# Mutating a nanobody against a ribosomal-protein-alanine N-acetyltransferase

The target was a ribosomal-protein-alanine N-acetyltransferase from an Acidiferrobacteraceae bacterium, and the binder was a 125-residue nanobody.

Target sequence: MNDQYDLEITRPMAYSDIPQVVEIEQQVTFHPWTQNAFSESIKAGDKCWVIEYDNQVVAYLVQSIYTEESHILNLAVKSTRQGQGLGRGLVKKACADARKGGVMKILLEVCPNNLIARQLYESEGFLVFGRRNSYYRSGGRAEDALVMERVLEPASVMTQ

Starting nanobody: QVQLQESGGGLVQPGGSLRLSCAASGFTVFSKAMGWFRQAPGKEREFVAASNRGSGGGNYADSVKGRFTISTDNAKNTVYLQMNSLNSGDTAVYYCAAGKYPRPYNFEPEDFAYWGQGTQVTVSS

Folding the sequences together gives this model.
Amino acid sequence: MNDQYDLEITRPMAYSDIPQVVEIEQQVTFHPWTQNAFSESIKAGDKCWVIEYDNQVVAYLVQSIYTEESHILNLAVKSTRQGQGLGRGLVKKACADARKGGVMKILLEVCPNNLIARQLYESEGFLVFGRRNSYYRSGGRAEDALVMERVLEPASVMTQ
Amino acid sequence: QVQLQESGGGLVQPGGSLRLSCAASGFTVFSKAMGWFRQAPGKEREFVAASNRGSGGGNYADSVKGRFTISTDNAKNTVYLQMNSLNSGDTAVYYCAAGKYPRPYNFEPEDFAYWGQGTQVTVSS
Repeated sequence: MNDQYDLEITRPMAYSDIPQVVEIEQQVTFHPWTQNAFSESIKAGDKCWVIEYDNQVVAYLVQSIYTEESHILNLAVKSTRQGQGLGRGLVKKACADARKGGVMKILLEVCPNNLIARQLYESEGFLVFGRRNSYYRSGGRAEDALVMERVLEPASVMTQ
Repeated sequence: QVQLQESGGGLVQPGGSLRLSCAASGFTVFSKAMGWFRQAPGKEREFVAASNRGSGGGNYADSVKGRFTISTDNAKNTVYLQMNSLNSGDTAVYYCAAGKYPRPYNFEPEDFAYWGQGTQVTVSS
């Protein structure tokens, strides 16, 4: 494949990115976050990343990190850029950030029928951990979520 | 440090409405899973509702779906429970709770680290 480093930048999400993020969110997510939710995530100190390609936002991730675990709260890739490893790159970034934070595990929720996302997470070491009944709510309908977990190996520790 | 204070409980007739408030301090309500539990005399504490971060929805126990609505006001750092169409089965002490994590796994009391003192709701004819 071609070298994408010249055109692709992974960086912290800025407030100015939120309009483009919300545009993608509404197109690719069954239960889209609001603009305010992204703004509040940045304000709260969540790890919010975008992938910028040719000066456009093409993917993003939001992760909250706590003492013992972290949660990937949102991950999406613009529809025209799916299948190109962008989502995997963000998941790897989230795992690295969590590992640097010293947490033991990462959790996320995914729609059971989202087989592409489930396969991505499984390939990155996540396993189905449980199920939340009626987790997603839209238009008076409720859908279950699978809870997936990855147990993290500790950051490299030099034996002294 | 972290404190949760419920208010808005009281006596209400069947079919009536009541709005509970939970003021939080020591953290922002957006940063944690916020929920409501209740406990009737002689029963175990049971899940009522929890907020969903991001999309603005909530998760509800089957017994309250369609009648109760959880919401948040981030500017006031406060969580609300709007309770409509109340019946005698809703009589309980209602507790505000904040999760250990942004999204509690099973909505069990053990998934919540911080608790208010409770506010009594009584539904009687």

Residues are numbered sequentially along each chain, not by an antibody scheme. However plausible they look, all structures and binding effects here were computed, not measured.

## The site

All three of the nanobody's binding loops, or CDRs, reached the target. Phe30 of CDR1 lay against a target helix at Ala37, Glu40 and Ser41, and Arg53 of CDR2 paired with target Asp46. CDR3 stretched from target Tyr66 across the strands carrying His71, Leu73, Glu109 and Arg132. This design was the first incumbent, the one a candidate had to beat.

## Asp for Gly58, Met for Pro104

Our calculations indicated that aspartate in place of Gly58, with methionine in place of Pro104, disfavored complex formation. Gly58 in CDR2 had only grazed target Arg137, while the backbone of Pro104 in CDR3 had hydrogen-bonded to target Arg132. The candidate could not be placed reliably on the target, so the cause remained unclear.

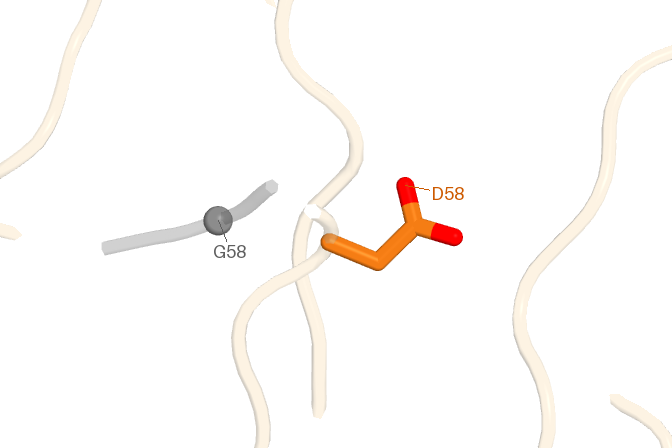
Aspartate (orange) in place of Gly58 (gray), with no target residue (blue in other close-ups) near enough to draw. Throughout, dashed lines are the polar contacts of just the one model drawn; the description keeps to bonds found in a majority of the models.

## Tyr for Asn59, Ile for Arg103

With tyrosine in place of Asn59 and isoleucine in place of Arg103, the predicted affinity was higher. In CDR2, Asn59 had hydrogen-bonded to the target backbone at Ser134 and Tyr135, whereas Tyr59 bonded to target Glu109.

In CDR3, Ile103 gave up arginine's salt bridge to that glutamate, but nestled against target His71, Leu73, Leu108 and Glu109 and made a backbone hydrogen bond to His71. A compact hydrophobic side chain may have suited these leucine-bearing strands, with tyrosine supplying the glutamate's polar partner. Both mutations were carried forward.

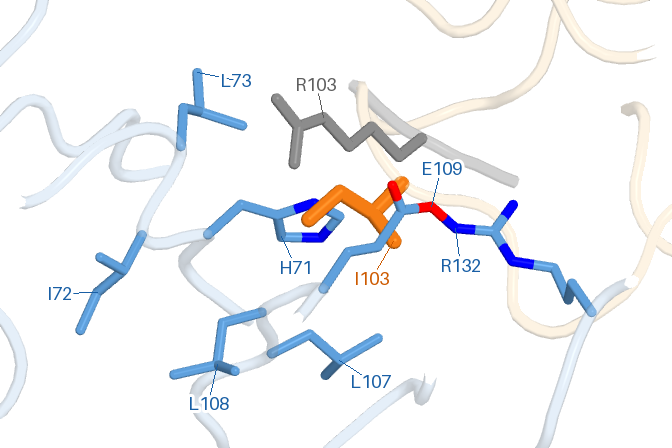
Isoleucine in place of Arg103, among target His71, Leu73, Leu108 and Glu109.

## Ser for Arg53, Arg for Tyr101

Given serine in place of Arg53 and arginine in place of Tyr101, the binder was expected to bind much more loosely. Besides its salt bridge, Arg53 had hydrogen-bonded to target Ser41 and Ser64 and touched Leu73. Tyr101 in CDR3 had rested on target Tyr66, Glu69 and His71. No dependable complex emerged, though serine was probably too short to replace arginine's network.

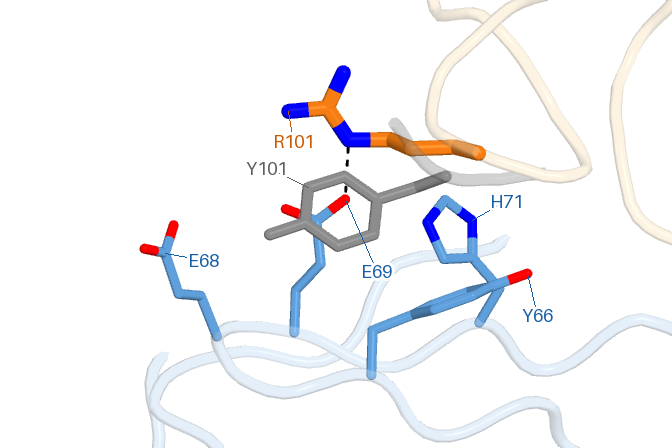
Arginine in place of Tyr101, near target Tyr66, Glu69 and His71.

## Gly for Ser55, Leu for Ile103

The variant with glycine in place of Ser55 and leucine in place of Ile103 showed sharply reduced predicted binding. Ser55 in CDR2 had touched target His31, and Ile103 had fitted against the strands. Glycine loosens a loop and leucine branches differently from isoleucine, but without a trustworthy model of the complex neither explanation could be checked.

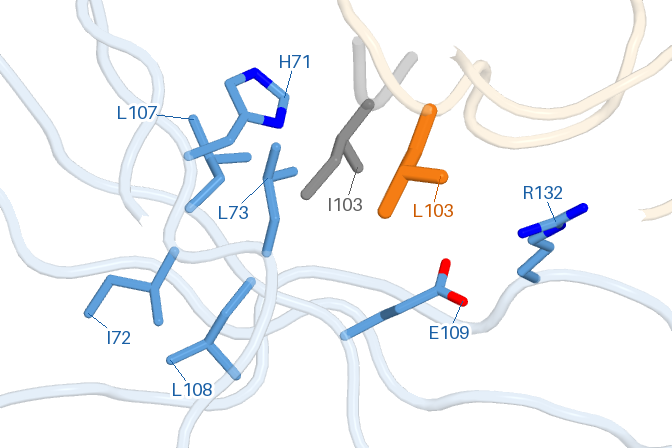
Leucine in place of Ile103, beside target His71, Leu73 and Glu109.

## Gly for Ser31, Ser for Phe107

The calculations suggested that glycine in place of Ser31 and serine in place of Phe107 made complex formation less favorable. Gly31 in CDR1 preserved a backbone hydrogen bond to target Tyr66. In CDR3, Phe107 had lain against target Arg132, whereas Ser107 hydrogen-bonded to it and touched target Tyr135. Aromatic rings pair well with arginine's flat, charged end, and the new bond may have been a poor trade.

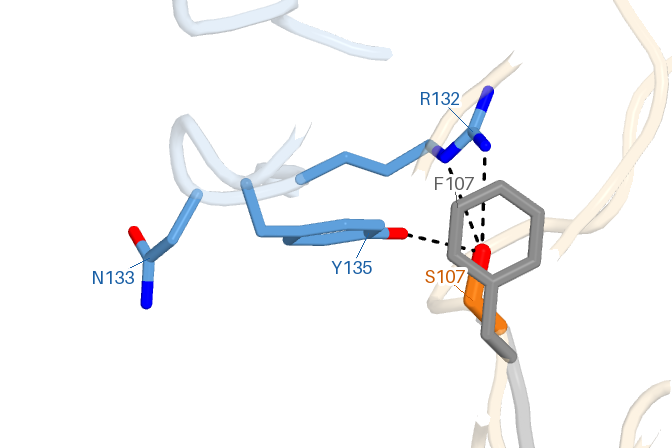
Serine in place of Phe107, near target Arg132 and Tyr135.

## Leu for Ser55, Val for Ile103

With leucine in place of Ser55 and valine in place of Ile103, the computed affinity was far lower. Leu55 met target Trp33 instead of His31. Valine, one carbon smaller than isoleucine, retained only the contact with target Glu109. Hydrogen bonds from Arg53 to target Ser41 and from Gly54 to target Thr34 also disappeared, suggesting a poorer fit in both loops.

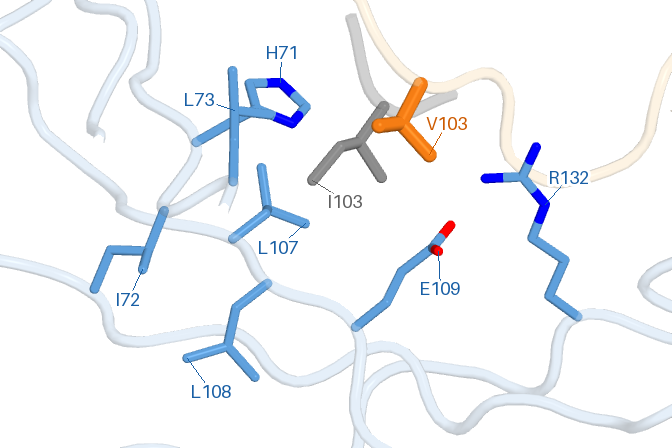
Valine in place of Ile103, with target His71, Leu73, Leu108 and Glu109.

## Gly for Ser31, His for Tyr101

Carrying glycine in place of Ser31 and histidine in place of Tyr101, the nanobody was predicted to bind far more loosely. Gly31 again kept its backbone bond. His101 retained tyrosine's partners and added a hydrogen bond to target Glu69, but Ile103 lost its backbone bond to target His71. The smaller ring may have changed how CDR3 settled.

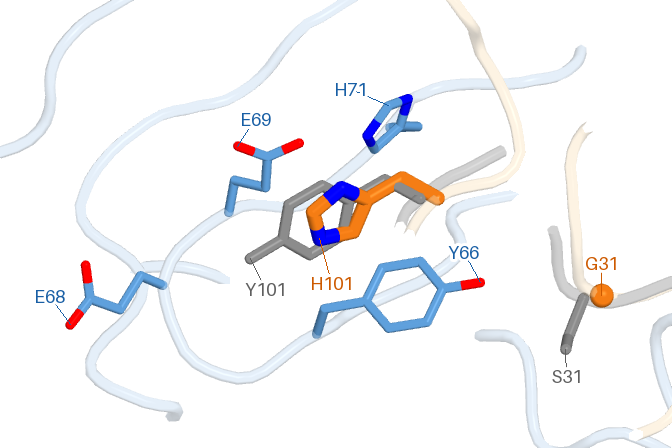
Histidine in place of Tyr101 and glycine in place of Ser31, near target Tyr66, Glu69 and His71.

## Ser for Gly54, Val for Tyr59

The candidate with serine in place of Gly54 and valine in place of Tyr59 showed greatly reduced binding in the model. Ser54 lost glycine's backbone bond to target Thr34, instead touching target Leu73 and bonding to Glu109. Val59, which lacks a hydroxyl, left that glutamate for target Tyr135. Glycine may have allowed a CDR2 shape that serine could not easily adopt.

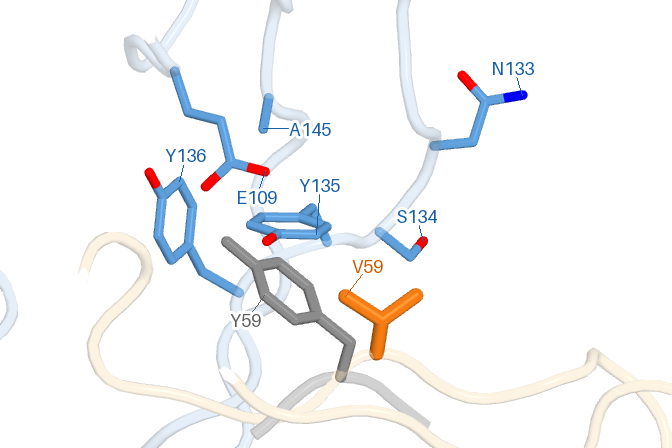
Valine in place of Tyr59, near target Glu109 and Tyr135.

## Thr for Arg53, Phe for Ser55

By our calculations, threonine in place of Arg53 and phenylalanine in place of Ser55 disfavored the complex. Phe55 leaned on target Trp33 rather than His31, and Thr53 only brushed that tryptophan. The aromatic contact apparently did not repay the loss of arginine's salt bridge and hydrogen bonds.

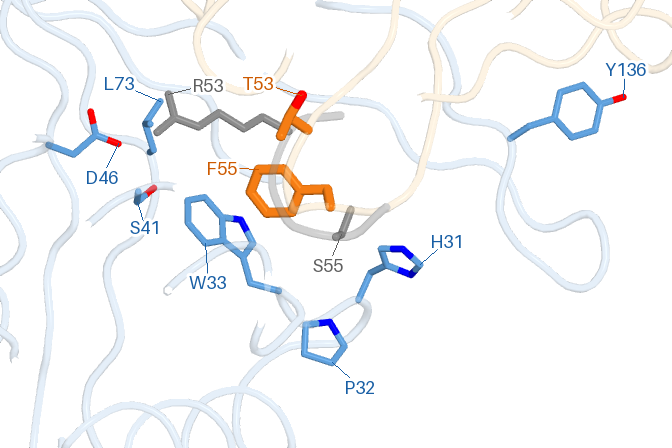
Phenylalanine in place of Ser55 and threonine in place of Arg53, with target His31, Trp33 and Asp46.

## Ser for Arg53, Phe for Tyr101

With serine in place of Arg53 and phenylalanine in place of Tyr101, the modelled affinity was much lower. Ser53 found no lasting partner, and Gly54 lost its bond to target Thr34. Phe101 kept tyrosine's contacts and added target Glu68, making the missing arginine the likelier cause.

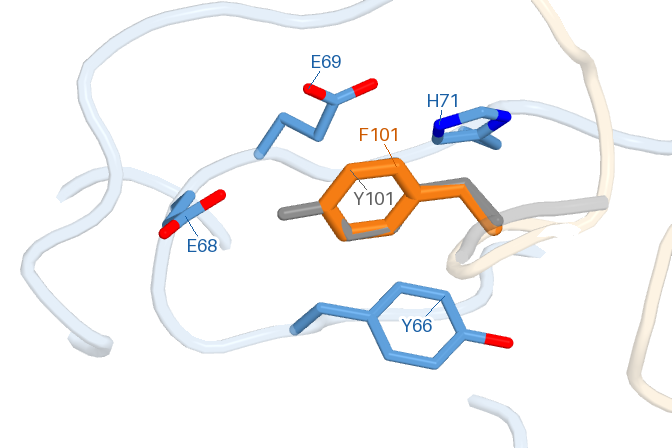
Phenylalanine in place of Tyr101, beside target Tyr66, Glu68, Glu69 and His71.

## Phe for Arg53, Asn for Pro102

Given phenylalanine in place of Arg53 and asparagine in place of Pro102, the binder was expected to hold less tightly. Phe53 lay against target Trp33 and Leu73 but offered no charge for Asp46. In CDR3, Asn102 exchanged proline's packing against target Tyr66 and His71 for hydrogen bonds to Ser64 and Tyr66, while binder Ser31 lost its bond to that tyrosine. The new contacts seemingly fell short of the old.

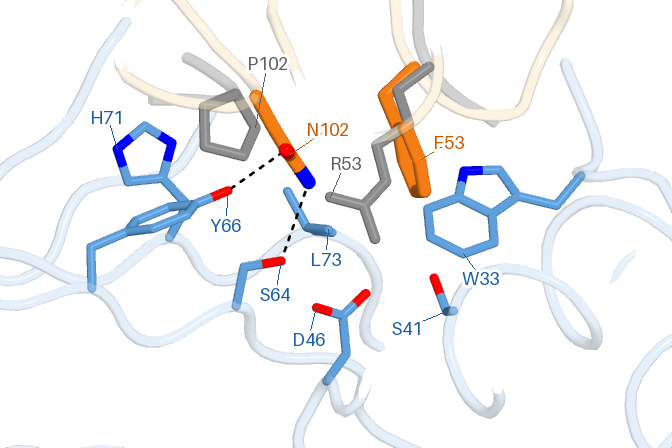
Phenylalanine in place of Arg53 and asparagine in place of Pro102, among target Trp33, Asp46, Ser64 and Tyr66.

## Leu for Phe30, Gly for Pro102

The variant with leucine in place of Phe30 and glycine in place of Pro102 showed reduced predicted binding. On the target helix, Leu30 kept Glu40 but lost Ala37 and Ser41. Gly102 made a backbone bond to target Tyr66 but lacked proline's packing. Both mutations plausibly left less surface buried.

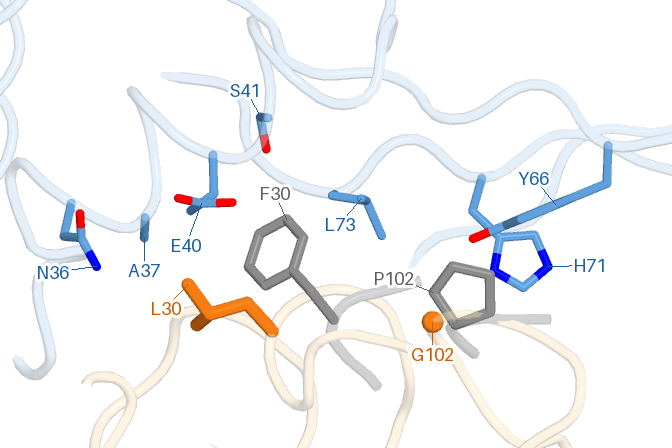
Leucine in place of Phe30 and glycine in place of Pro102, with target Ala37, Glu40, Ser41 and Tyr66.

## Val for Pro104, Leu for Tyr105

Our calculations indicated that valine in place of Pro104 and leucine in place of Tyr105, both in CDR3, favored complex formation. Val104 preserved the backbone bond to target Arg132. Tyr105 had hydrogen-bonded to target Lys105 and touched target Leu107 and Phe129. Leu105 instead settled on target Gly130 and Val147 and added its own backbone bond to Arg132. Removing a rigid proline and a bulky ring may have let the loop lie closer to the strand. This candidate became the incumbent.

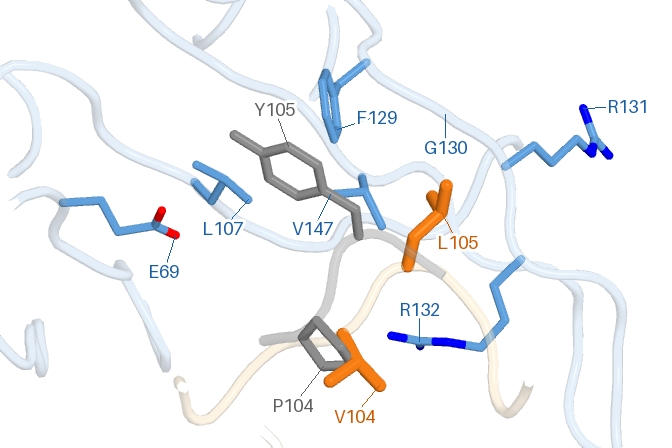
Leucine in place of Tyr105 and valine in place of Pro104, along target Phe129, Gly130, Arg132 and Val147.

## Arg for Tyr59, Ile for Phe107

With arginine in place of Tyr59 and isoleucine in place of Phe107, the predicted affinity fell steeply. In the new incumbent, Tyr59 had rested on target Tyr135 and Arg137, and Phe107 on target Arg132 and Tyr135. Arg59 brought a probably repulsive positive charge near Arg132, while Ile107 made no stable contact. The nanobody shifted, losing backbone bonds to target Thr34 and Tyr66.

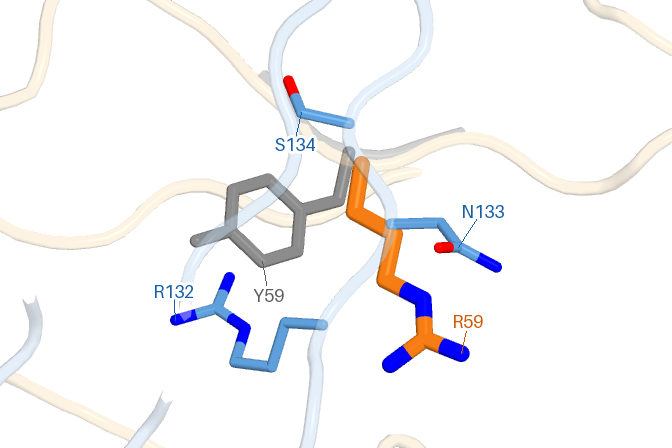
Arginine in place of Tyr59 near target Arg132, with the old binder laid onto the new pose.

## Thr for Asn52, Tyr for Phe107

Carrying threonine in place of Asn52 and tyrosine in place of Phe107, the nanobody was predicted to bind more tightly. In CDR2, Asn52 had scarcely reached target Arg137, whereas Thr52 packed against it, perhaps helped by its methyl group. Neighboring Arg53 gained a backbone bond to target Trp33. Tyr107 kept the ring contacts with target Arg132 and Tyr135. Both mutations joined the incumbent.

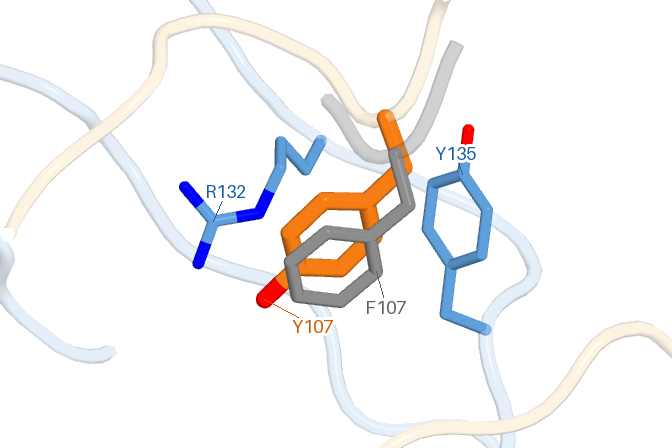
Tyrosine in place of Phe107, beside target Arg132 and Tyr135.

## Leu for Ala33, Phe for Pro102

The candidate with leucine in place of Ala33 and phenylalanine in place of Pro102 showed essentially unchanged computed binding. Neither residue at CDR1 position 33 engaged the target steadily. Phe102 kept target Leu73 but lost Tyr66 and His71, possibly offset by new contacts elsewhere with target Trp33 and Leu107. The incumbent stayed.

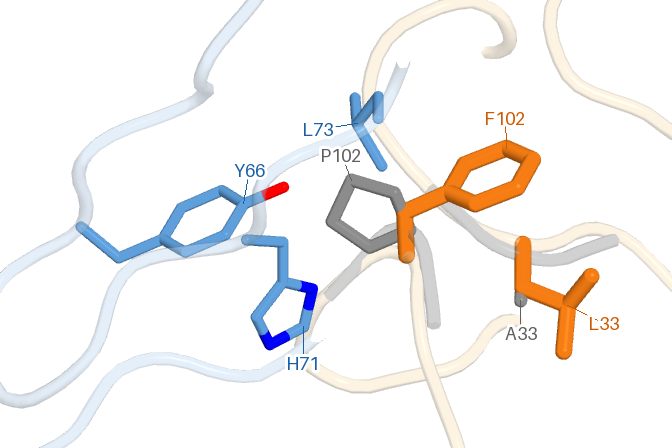
Phenylalanine in place of Pro102 and leucine in place of Ala33, with target Tyr66, His71 and Leu73.

## The resulting design

The best design carried Thr52, Tyr59, Ile103, Val104, Leu105 and Tyr107. Its interface was modelled with confidence, and its predicted binding was far better than the starting nanobody's.

Final sequence: QVQLQESGGGLVQPGGSLRLSCAASGFTVFSKAMGWFRQAPGKEREFVAASTRGSGGGYYADSVKGRFTISTDNAKNTVYLQMNSLNSGDTAVYYCAAGKYPIVLNYEPEDFAYWGQGTQVTVSS

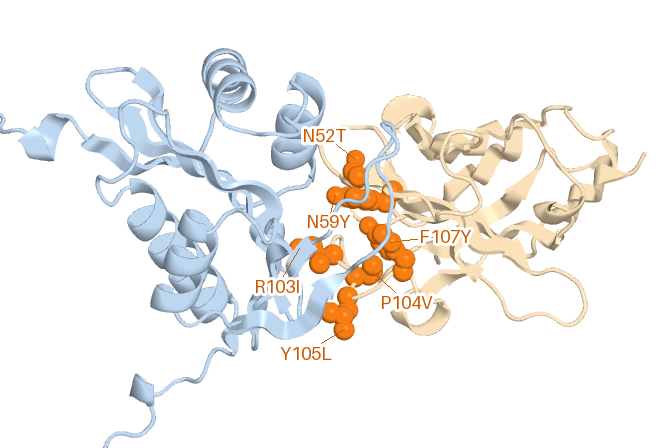
The final complex, with the target pale blue, the binder pale orange and the mutated side chains as orange spheres.

## What this target wants from a binder

Mutations came in pairs, so preferences at single positions are inferences. The predictions favored a polar anchor at binder position 53, where a long, positive arginine reached target Ser41, Asp46 and Ser64. Every candidate that replaced it fared worse. Along the target's strands, they favored aliphatic side chains with backbone hydrogen bonding: Ile103 by target His71 and Leu73, Val104 by Arg132, and Leu105 by Phe129 and Val147.

Around that core, the predictions favored aromatic rings: Phe30 on the target helix, Tyr101 by target Tyr66, and Tyr59 and Tyr107 around target Arg132, Tyr135 and Arg137. Small residues suited binder positions 52, 54 and 55, as threonine, glycine and serine respectively, and position 102 did best with a nonpolar ring.

The changes to avoid, on these predictions, were removing Arg53, putting positive charge at binder position 59 near target Arg132, and losing the ring at binder position 107. Even conservative swaps of Ile103 or Tyr101 warranted caution, as did anything that broke the backbone bonds to target Thr34 and His71.